Mutating a nanobody against a cyclophilin-like domain

The target is a cyclophilin-like domain-containing protein from Bacillota: MKRTRSLLFITVFSLSVLLAGCSNSEQAESKPGSSASVQVEASSESQTTDSETIEEENSVMNMIVQVGGSTFTATLEENAAVNALVEMMERGPVTIQMSDYSGFEKVGPLGTSLPTSNSQTTTQAGDIVLYQGNQIVIFYGSNSWSYTRLGRIDDLTGWEEALGSGTVTVTFSLEA

The starting binder is a nanobody (VHH) of 112 residues: EVQLVESGGGLVQAGGSLRLSCVASGITLENSGNAWYRQPPGNERDWVATIRGERIGYADSVKGRFTVSRDNAKNTLYLQMNSLEPEDTATYYCWDPYYDIWGQGTLVTVSS

A model of the two together, with the target as the first chain:
């Protein structure tokens, strides 16, 4: 059947979103600077062990962004949206047609929705964000809007030139 | 099904005005961000204007001449085009990036 189920994911959300309970931990603001995945074993091992195993995941904190013939590196944020995006990129590069939207950003569809942690965010050139759960936005200017941060281009040399005007194909992938 | 339908195009003399409409069904434009694009004959689609909440942006080539607006009661996006020039000749499209849909377009021809 050649008909891709274009709307399949929209119908699934009606019931799983009930667990607002976890929202109370929101104030954690994670200022403690601890990788969220680490805390758990606080159990009885107060022995000498805990200090050693806070394994960083490997360097999956970086993302490669290819625009035309140019390649850029982005540093990824730590949040649920990024975790989901990384899982997508583990299955292969994510290629998106990205179009100008307001004169300071390119916007393109992911083809799926990611978990959001939206907040009012003032962006700058090189920022990469999730918009409305299902769109990636890359900035060559500034905006203040409700976004979930995904990452940021490390070196902006040639960035705006690579993006150009109009629609551009952008590929997001993990560093090997 | 989500649909966007443009209308209001036609032939107009340079210096004239037109108002384009984009009627949406299957979505509520009040809660959406949408853009106008245009495709001149033989060329790529060019961004014209965007309205998202209260934020409005215009391409430099149309600033001061074009105005985008939204009528929530009619679920319709408008593009008011004044002081039209032959260079504005194009097929005009509306786009909803959330659903990744485009309308079929409406042709505007500006004669000198």
């Amino acid at each position: 059947m050649k008909r891709t189920r274009s709307l399949l994911f929209i119908t699934v959300f009606s019931l799983s979103v009930l667990l607002a309970g976890c929202s109370n931990s929101e104030q954690a603001e994670s200022k403690p600077g601890s990788s969220a995945s680490v805390q758990v074993e606080a159990s009885s091992e107060s022995q000498t062990t805990d200090s050693e195993t806070i394994e960083e995941e490997n360097s999956v904190m970086n993302m490669i962004v290819q625009v035309g013939g140019s390649t850029f590196t982005a540093t990824l944020e730590e949040n649920a949206a990024v975790n989901a995006l990384v899982e997508m990129m583990e299955r292969g590069p994510v290629t998106i047609q990205m179009s100008d939207y307001s004169g300071f950003e390119k916007v393109g569809p992911l083809g799926t929705s990611l978990p959001t942690s939206n907040s009012q965010t003032t962006t700058q050139a090189g920022d990469i964000v999730l918009y409305q759960g299902n769109q990636i936005v890359i900035f060559y200017g500034s905006n203040s809007w409700s976004y979930t941060r995904l990452g940021r281009i490390d070196d902006l040399t040639g960035w705006e030139e690579a993006l150009g005007s109009g629609t551009v194909t952008v590929t997001f992938s993990l560093e090997a | 099904e989500v649909q966007l339908v443009e209308s209001g195009g036609g032939l107009v003399q340079a210096g004239g005005s037109l108002r384009l409409s984009c009627v949406a069904s299957g979505i509520t434009l009040e809660n959406s961000g949408n853009a106008w694009y245009r495709q001149p004959p033989g060329n790529e689609r060019d961004w014209v204007a965007t309205i998202r909440g209260e934020r409005i942006g215009y391409a430099d080539s149309v600033k001061g001449r074009f105005t985008v607006s939204r009528d929530n009661a009619k679920n319709t996006l408008y593009l008011q085009m004044n002081s039209l020039e032959p260079e504005d000749t194009a097929t005009y499209y509306c786009w909803d990036p959330y659903y990744d849909i485009w309308g079929q377009g409406t042709l505007v021809t500006v004669s000198s």

The site of interest on the target is built mostly from strands, which contribute S99, D100, E105, V107, P109, Y131, N134, Q135, N143, S144, W145 and Y147. Loops add Y101, S102, G103, F104, Q132 and T167. The surface thus mixes aromatic rings with polar and acidic groups. Numbering runs sequentially along each chain, without an antibody numbering scheme.

Nothing here is measured at the bench: every structure and outcome is a computed prediction. Each mutant is made from the best binder so far, called the reference, and compared with it. The first reference is the starting nanobody, which has no reliable placement on the target.

With the reference as the baseline, T50V in CDR2 lowers predicted affinity. Valine keeps the branched shape of threonine but trades its hydroxyl for a methyl group. Neither binder is placed reliably, so contacts cannot explain the loss, and T50 stays.

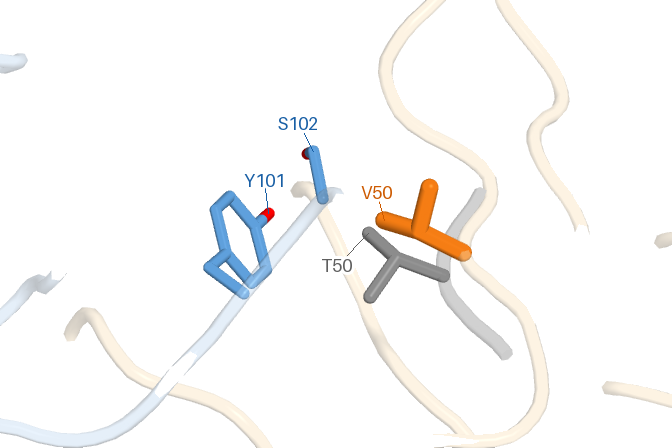
T50V is shown with target Y101 and S102, with the old side chain in gray, the new one in orange and the target residues in blue. Throughout, dashed lines are the polar contacts of just the one model drawn; only those that persist from model to model count as bonds in the text.

Next, the CDR1 mutant G33S/N34W versus the reference: the mutant is predicted to bind more weakly. It adds a side chain where there was none and a large ring next door, and its position on the target remains uncertain. We cannot separate the two effects, and neither mutation is kept.

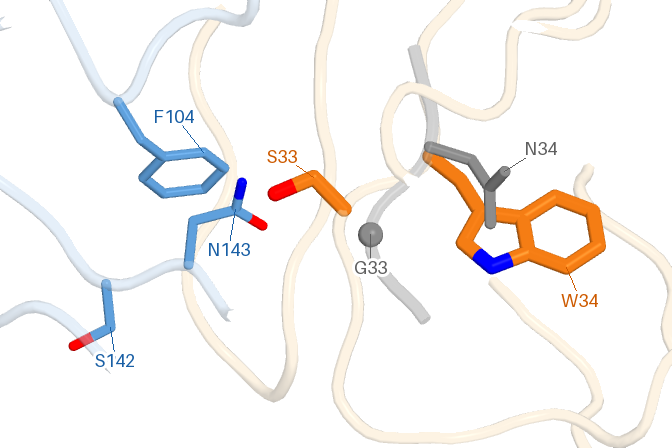
G33S/N34W is shown with target F104, S142 and N143, the old binder laid onto the new pose.

Consider R52F/D100L, in CDR2 and CDR3 respectively. Relative to the reference, modelled affinity is lowered. Both mutations replace a charged side chain with a hydrophobic one, but no trustworthy complex emerges, leaving no contacts to interpret. The reference is unchanged.

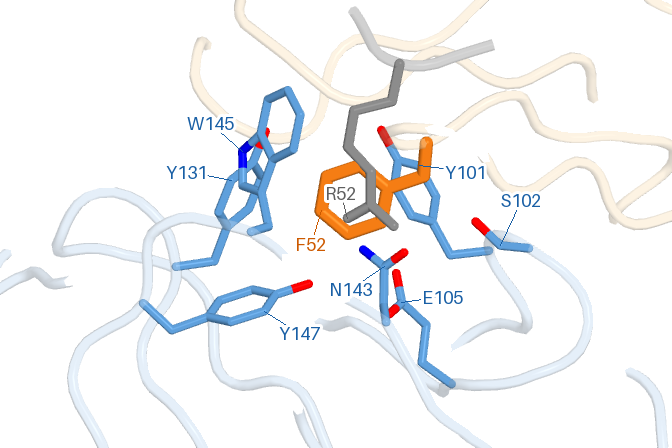
R52F is shown among target residues including Y101, E105, Y131 and W145.

With T50I, the binder is expected to hold the target less tightly. Again there is no dependable pose. Isoleucine and valine both lack the hydroxyl of threonine and both fall short, which suggests that this group is useful. T50 is retained.

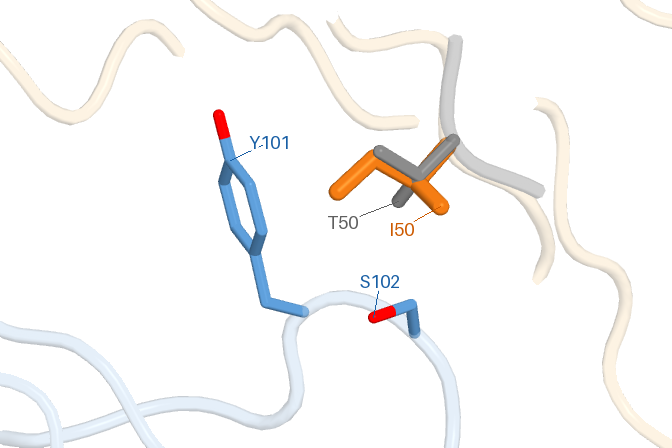
T50I is shown beside target Y101 and S102.

Against the same baseline, N34D in CDR1 greatly raises predicted affinity. The nanobody now takes up a well-defined position, although D34 itself only grazes target Y101. So slight a contact does not explain so large a gain. Exchanging an amide for a carboxylate of similar size may act indirectly, perhaps on the shape of the loop. The N34D mutant becomes the reference.

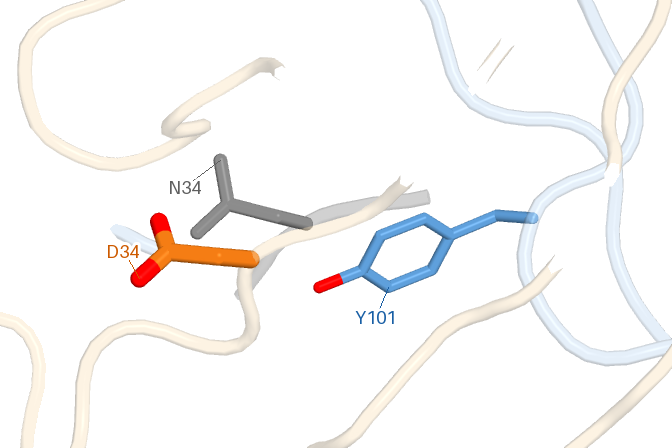
N34D is shown beside target Y101.

Now R52P in CDR2 versus this reference: the mutant is computed to bind far more weakly. Binder R52 lies against target Y101, Y131 and W145, hydrogen-bonds to S102 and forms a salt bridge with E105. Arginine suits such a place because its flat, positive end can rest on aromatic rings while pairing with an acid. Proline makes no lasting contact, and the binder adopts another pose. Losing that network is the likely cause, and R52 stays.

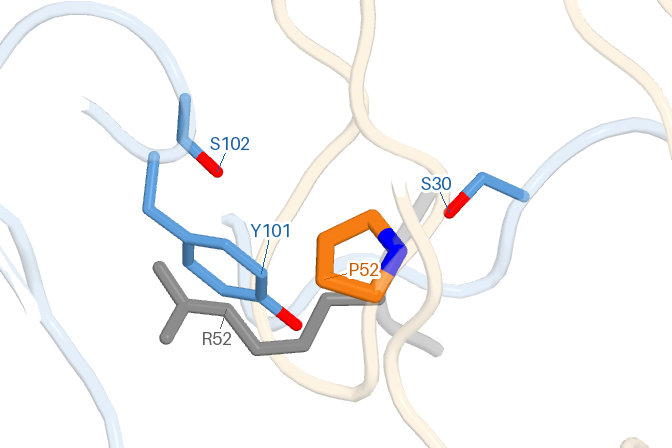
R52P is shown with target S30, Y101 and S102, the old binder laid onto the new pose.

Take R55L/Y98A, in CDR2 and CDR3. Relative to the reference, predicted affinity is raised. Binder R55 hydrogen-bonds to target N143, whereas L55 only brushes it. Binder A98, like the tyrosine before it, rests against target Q132 and makes a backbone hydrogen bond to N134, so the ring appears dispensable. These contacts do not account for the gain, and neither mutation can be credited alone. Both join N34D in the reference.

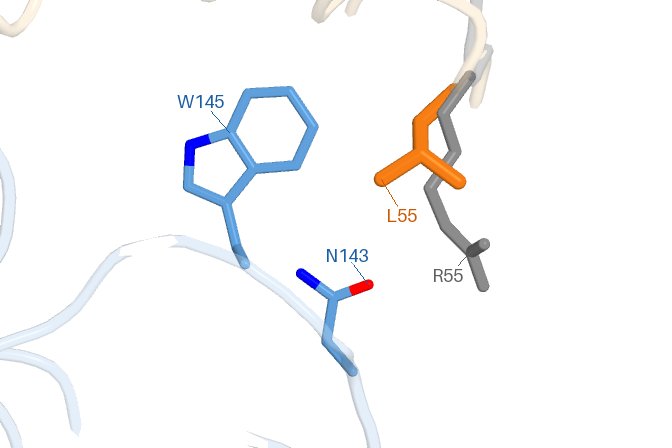
R55L is shown with target N143 and W145, the old binder superposed on the new pose.

With S32E in CDR1, the binder is expected to bind much less tightly. Binder S32 lightly touches target Y131 and Q132. Glutamate keeps only the faint contact with Q132, and the pose shifts. A longer, charged side chain may be hard to accommodate here without moving the binder. The mutation is dropped.

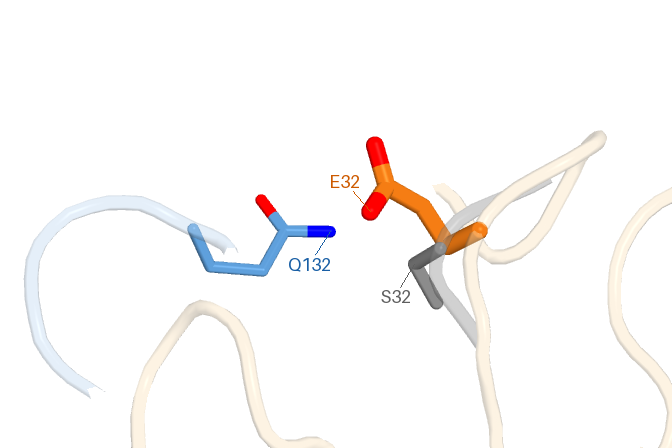
S32E is shown beside target Q132.

Compared with the reference, D100W in the binder's CDR3 sharply lowers modelled affinity. The aspartate hydrogen-bonds to target Q135, and with tryptophan the nanobody can no longer be placed reliably. The lost bond, the lost charge or the added bulk could each be responsible. The binder keeps D100.

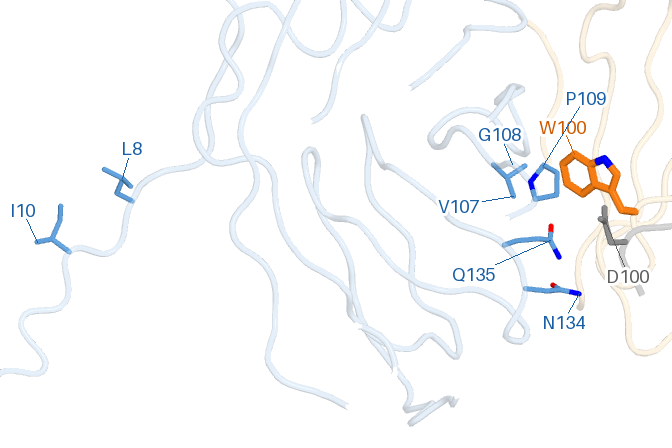
Binder mutation D100W is shown with target residues including V107, P109, N134 and Q135.

Next, S32Y/T50N, in CDR1 and CDR2, versus the reference: the mutant is predicted to bind far more weakly. Locally, it gains contacts. Binder Y32 makes a backbone hydrogen bond to target Y131 and leans on Q132, both of which serine only skims. Binder T50 sits against target Y101 and bonds to its backbone, while N50 touches Y101 and S102 and bonds instead to the side chain and backbone of S102.

Elsewhere, however, binder W47 loses its hydrogen bond to the target Y101 backbone, and binder P97 loses its contact with target Q132. The new contacts seem a poor exchange for the old ones, though we cannot say which mutation is responsible. Neither is kept.

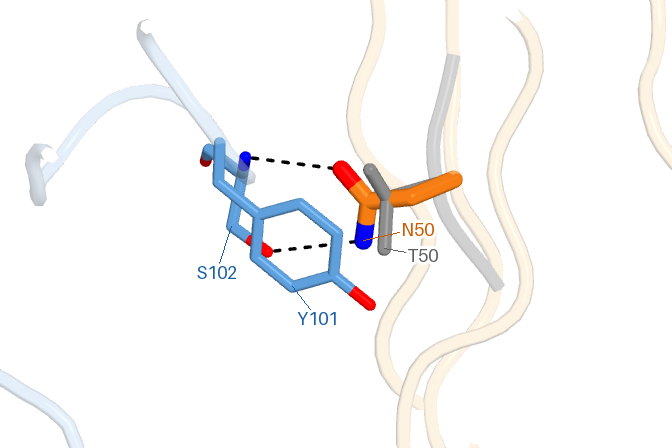
T50N is shown with target Y101 and S102, the old binder laid onto the new pose.

Consider L55Q in CDR2. Relative to the reference, computed affinity is raised. Where leucine hardly reaches target N143, glutamine hydrogen-bonds to it and to the backbone of S144, and also lies against W145. Its amide can both donate and accept hydrogen bonds, which probably suits this polar stretch of strand better than a hydrocarbon does. The reference now carries D34, Q55 and A98.

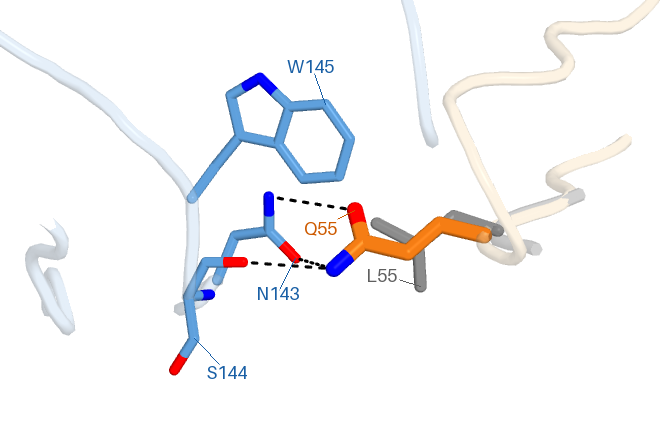
L55Q is shown with target N143, S144 and W145.

With G53D/D100N, in CDR2 and CDR3, the binder is expected to bind less well. Binder D53 rests on target W145, which glycine only brushes. In the current reference, binder D100 just grazes target P109, N134 and Q135, and asparagine does the same. The contacts do not explain the decline, which might reflect lost flexibility at position 53 or the relocated charge. The reference stands.

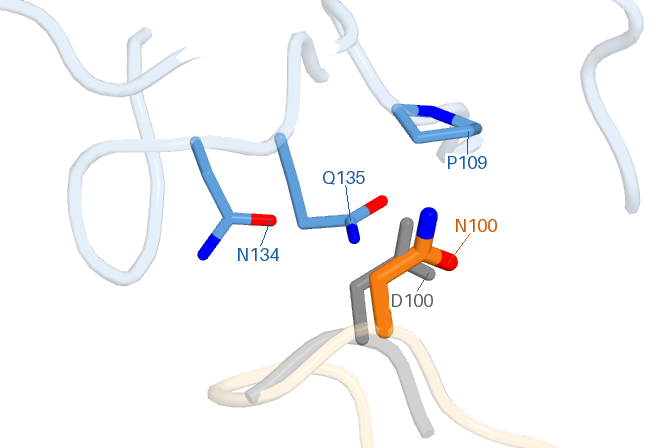
Binder mutation D100N is shown with target P109, N134 and Q135.

Taking the reference as the baseline, D34F/D100Y, in CDR1 and CDR3, greatly lowers predicted affinity. Both aspartates make only glancing contacts. In their place, F34 makes a backbone hydrogen bond to target Y101, Y100 lies against target Q97 and P109, and the pose shifts. Binder W95 moves from target Q135 to S99, binder P97 leaves target Y131 for Y101 and V107, and binder R52 loses its hydrogen bond to target Y131. One or both rings plausibly draw the nanobody out of a better arrangement. The pair is discarded.

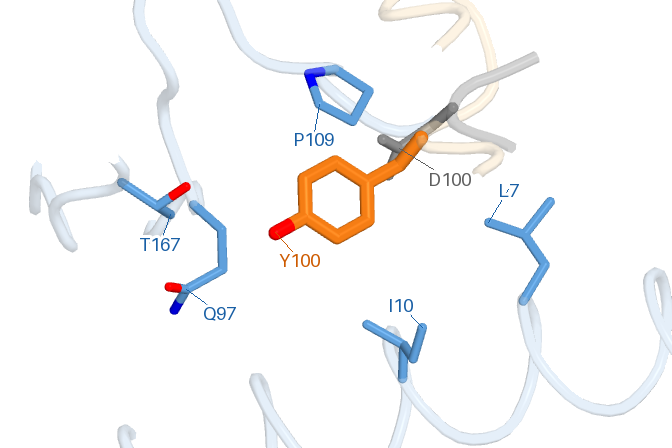
Binder mutation D100Y is shown with target residues including Q97, P109 and T167, the old binder laid onto the new pose.

Now G33P/T50S, in CDR1 and CDR2, versus the reference: the mutant is modelled as binding far more weakly. Both original residues engage target Y101. Binder G33 does so through a backbone hydrogen bond, and T50 by lying against it and bonding to its backbone. The mutant has no dependable pose. Proline stiffens the chain and lacks a backbone NH, while serine lacks the methyl of threonine, so either could loosen this grip. Neither is carried forward.

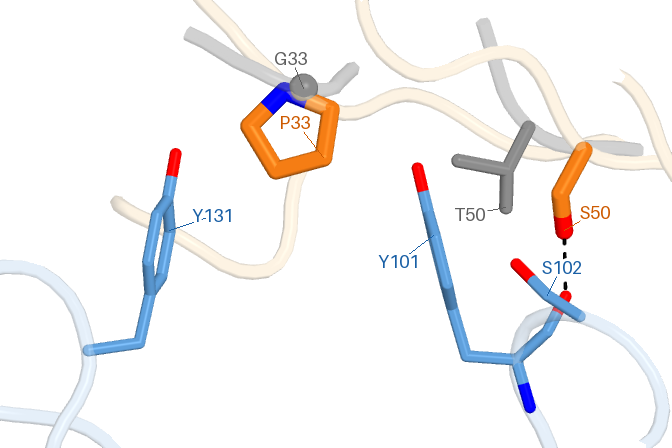
G33P/T50S is shown with target Y101, S102 and Y131.

Take G33F on its own. Relative to the reference, predicted affinity is greatly lowered. Binder G33 makes its backbone bond to target Y101, whereas phenylalanine leaves the whole placement uncertain. This single mutation suggests that CDR1 needs the small size or backbone freedom of glycine here, so G33 stays.

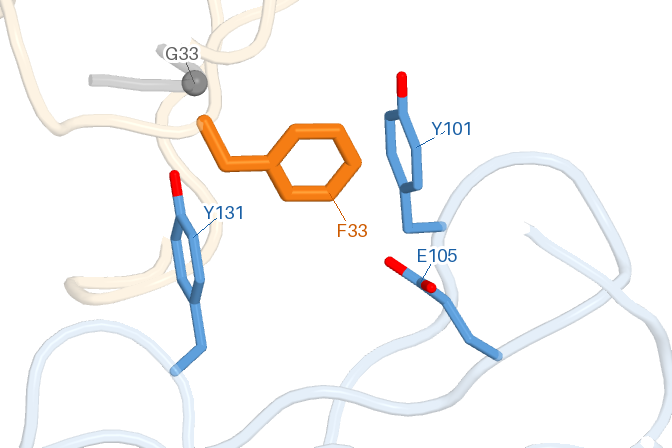
G33F is shown with target Y101, E105 and Y131.

With S32A in CDR1, the binder is expected to hold the target less tightly. In this reference, S32 makes a backbone hydrogen bond to target Q132. Alanine keeps it and also bonds through the backbone to target Y131, but neighboring binder G33 loses its bond to target Y101. Since the glutamate and tyrosine mutants also fall short, serine may offer a combination of small size and a hydroxyl that helps position the loop. S32 is retained.

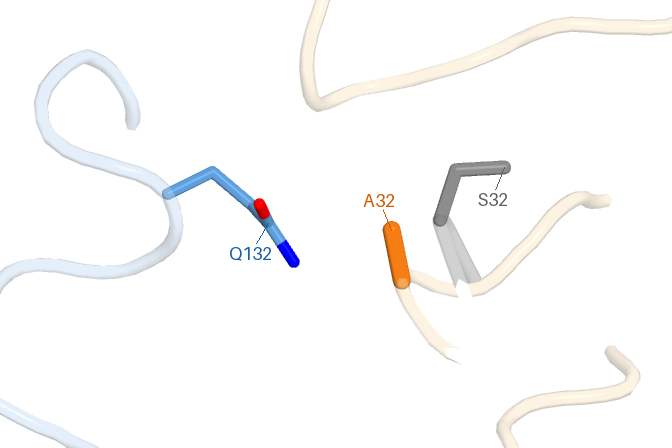
S32A is shown with target Q132, the old binder superposed on the new pose.

Against the reference, G33Y/R52G, in CDR1 and CDR2, sharply lowers computed affinity. Before the change, binder G33 bonds to target Y101. Binder R52 nestles among target Y101, Y131 and W145, hydrogen-bonds to S102, Y131 and Y147, and pairs with E105. Afterward, no reliable complex is predicted. The effects cannot be separated, but G33F and R52P suggest that both positions are sensitive. The mutant is set aside.

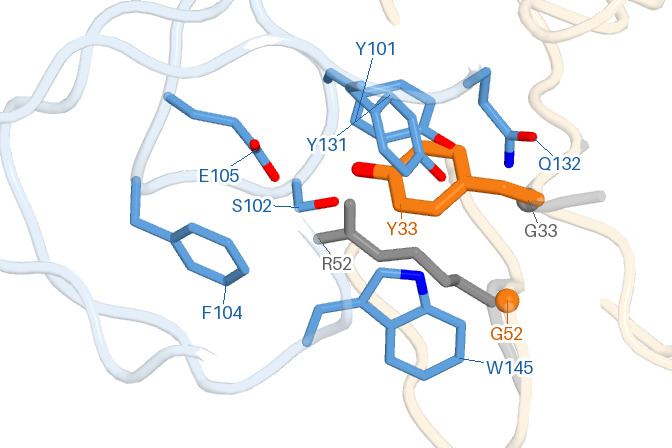
G33Y/R52G is shown with target residues including Y101, E105, Y131 and W145, the mutant laid onto the earlier design's pose.

The best design overall is N34D/R55Q/Y98A, which has a confidently modelled interface and is predicted to bind far better than the starting nanobody. Its sequence is: EVQLVESGGGLVQAGGSLRLSCVASGITLENSGDAWYRQPPGNERDWVATIRGEQIGYADSVKGRFTVSRDNAKNTLYLQMNSLEPEDTATYYCWDPAYDIWGQGTLVTVSS

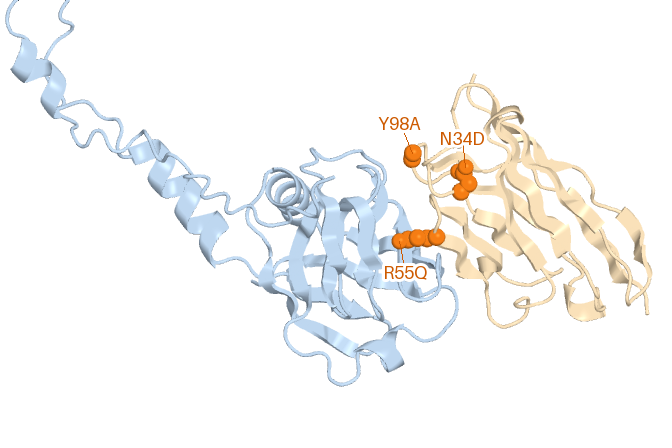
The whole final complex is shown with the target in pale blue, the binder in pale orange and the side chains that differ from the start as orange spheres.

The predictions favor a binder that closes around target Y101. Binder G33 bonds to it through the backbone, A35 and W95 lie against it, and W47 and T50 both touch it and bond to its backbone. The framework takes a real part, since W47 also covers target D100, S102 and G103, and binder Y37 bonds to the backbone of target D100. Nearby, binder S32, P97 and A98 hold target Q132 and N134 through close contact and backbone hydrogen bonds, with a small side chain sufficient at 98.

In CDR2, the predictions favor threonine at 50, an arginine at 52 to join the target's aromatic rings and E105, and glutamine over leucine at 55 to meet target N143 through W145. In CDR1 they favor serine at 32, glycine at 33 and aspartate at 34, whose large benefit appears indirect. They argue against bulk at 32 or 33, purely hydrophobic replacements at 50 and removal of R52. Every mutant that replaces binder D100 also fares worse, though only tryptophan is tested alone. Above all, they disfavor new contacts gained at the expense of the existing hydrogen bonds to target Y101 and Y131.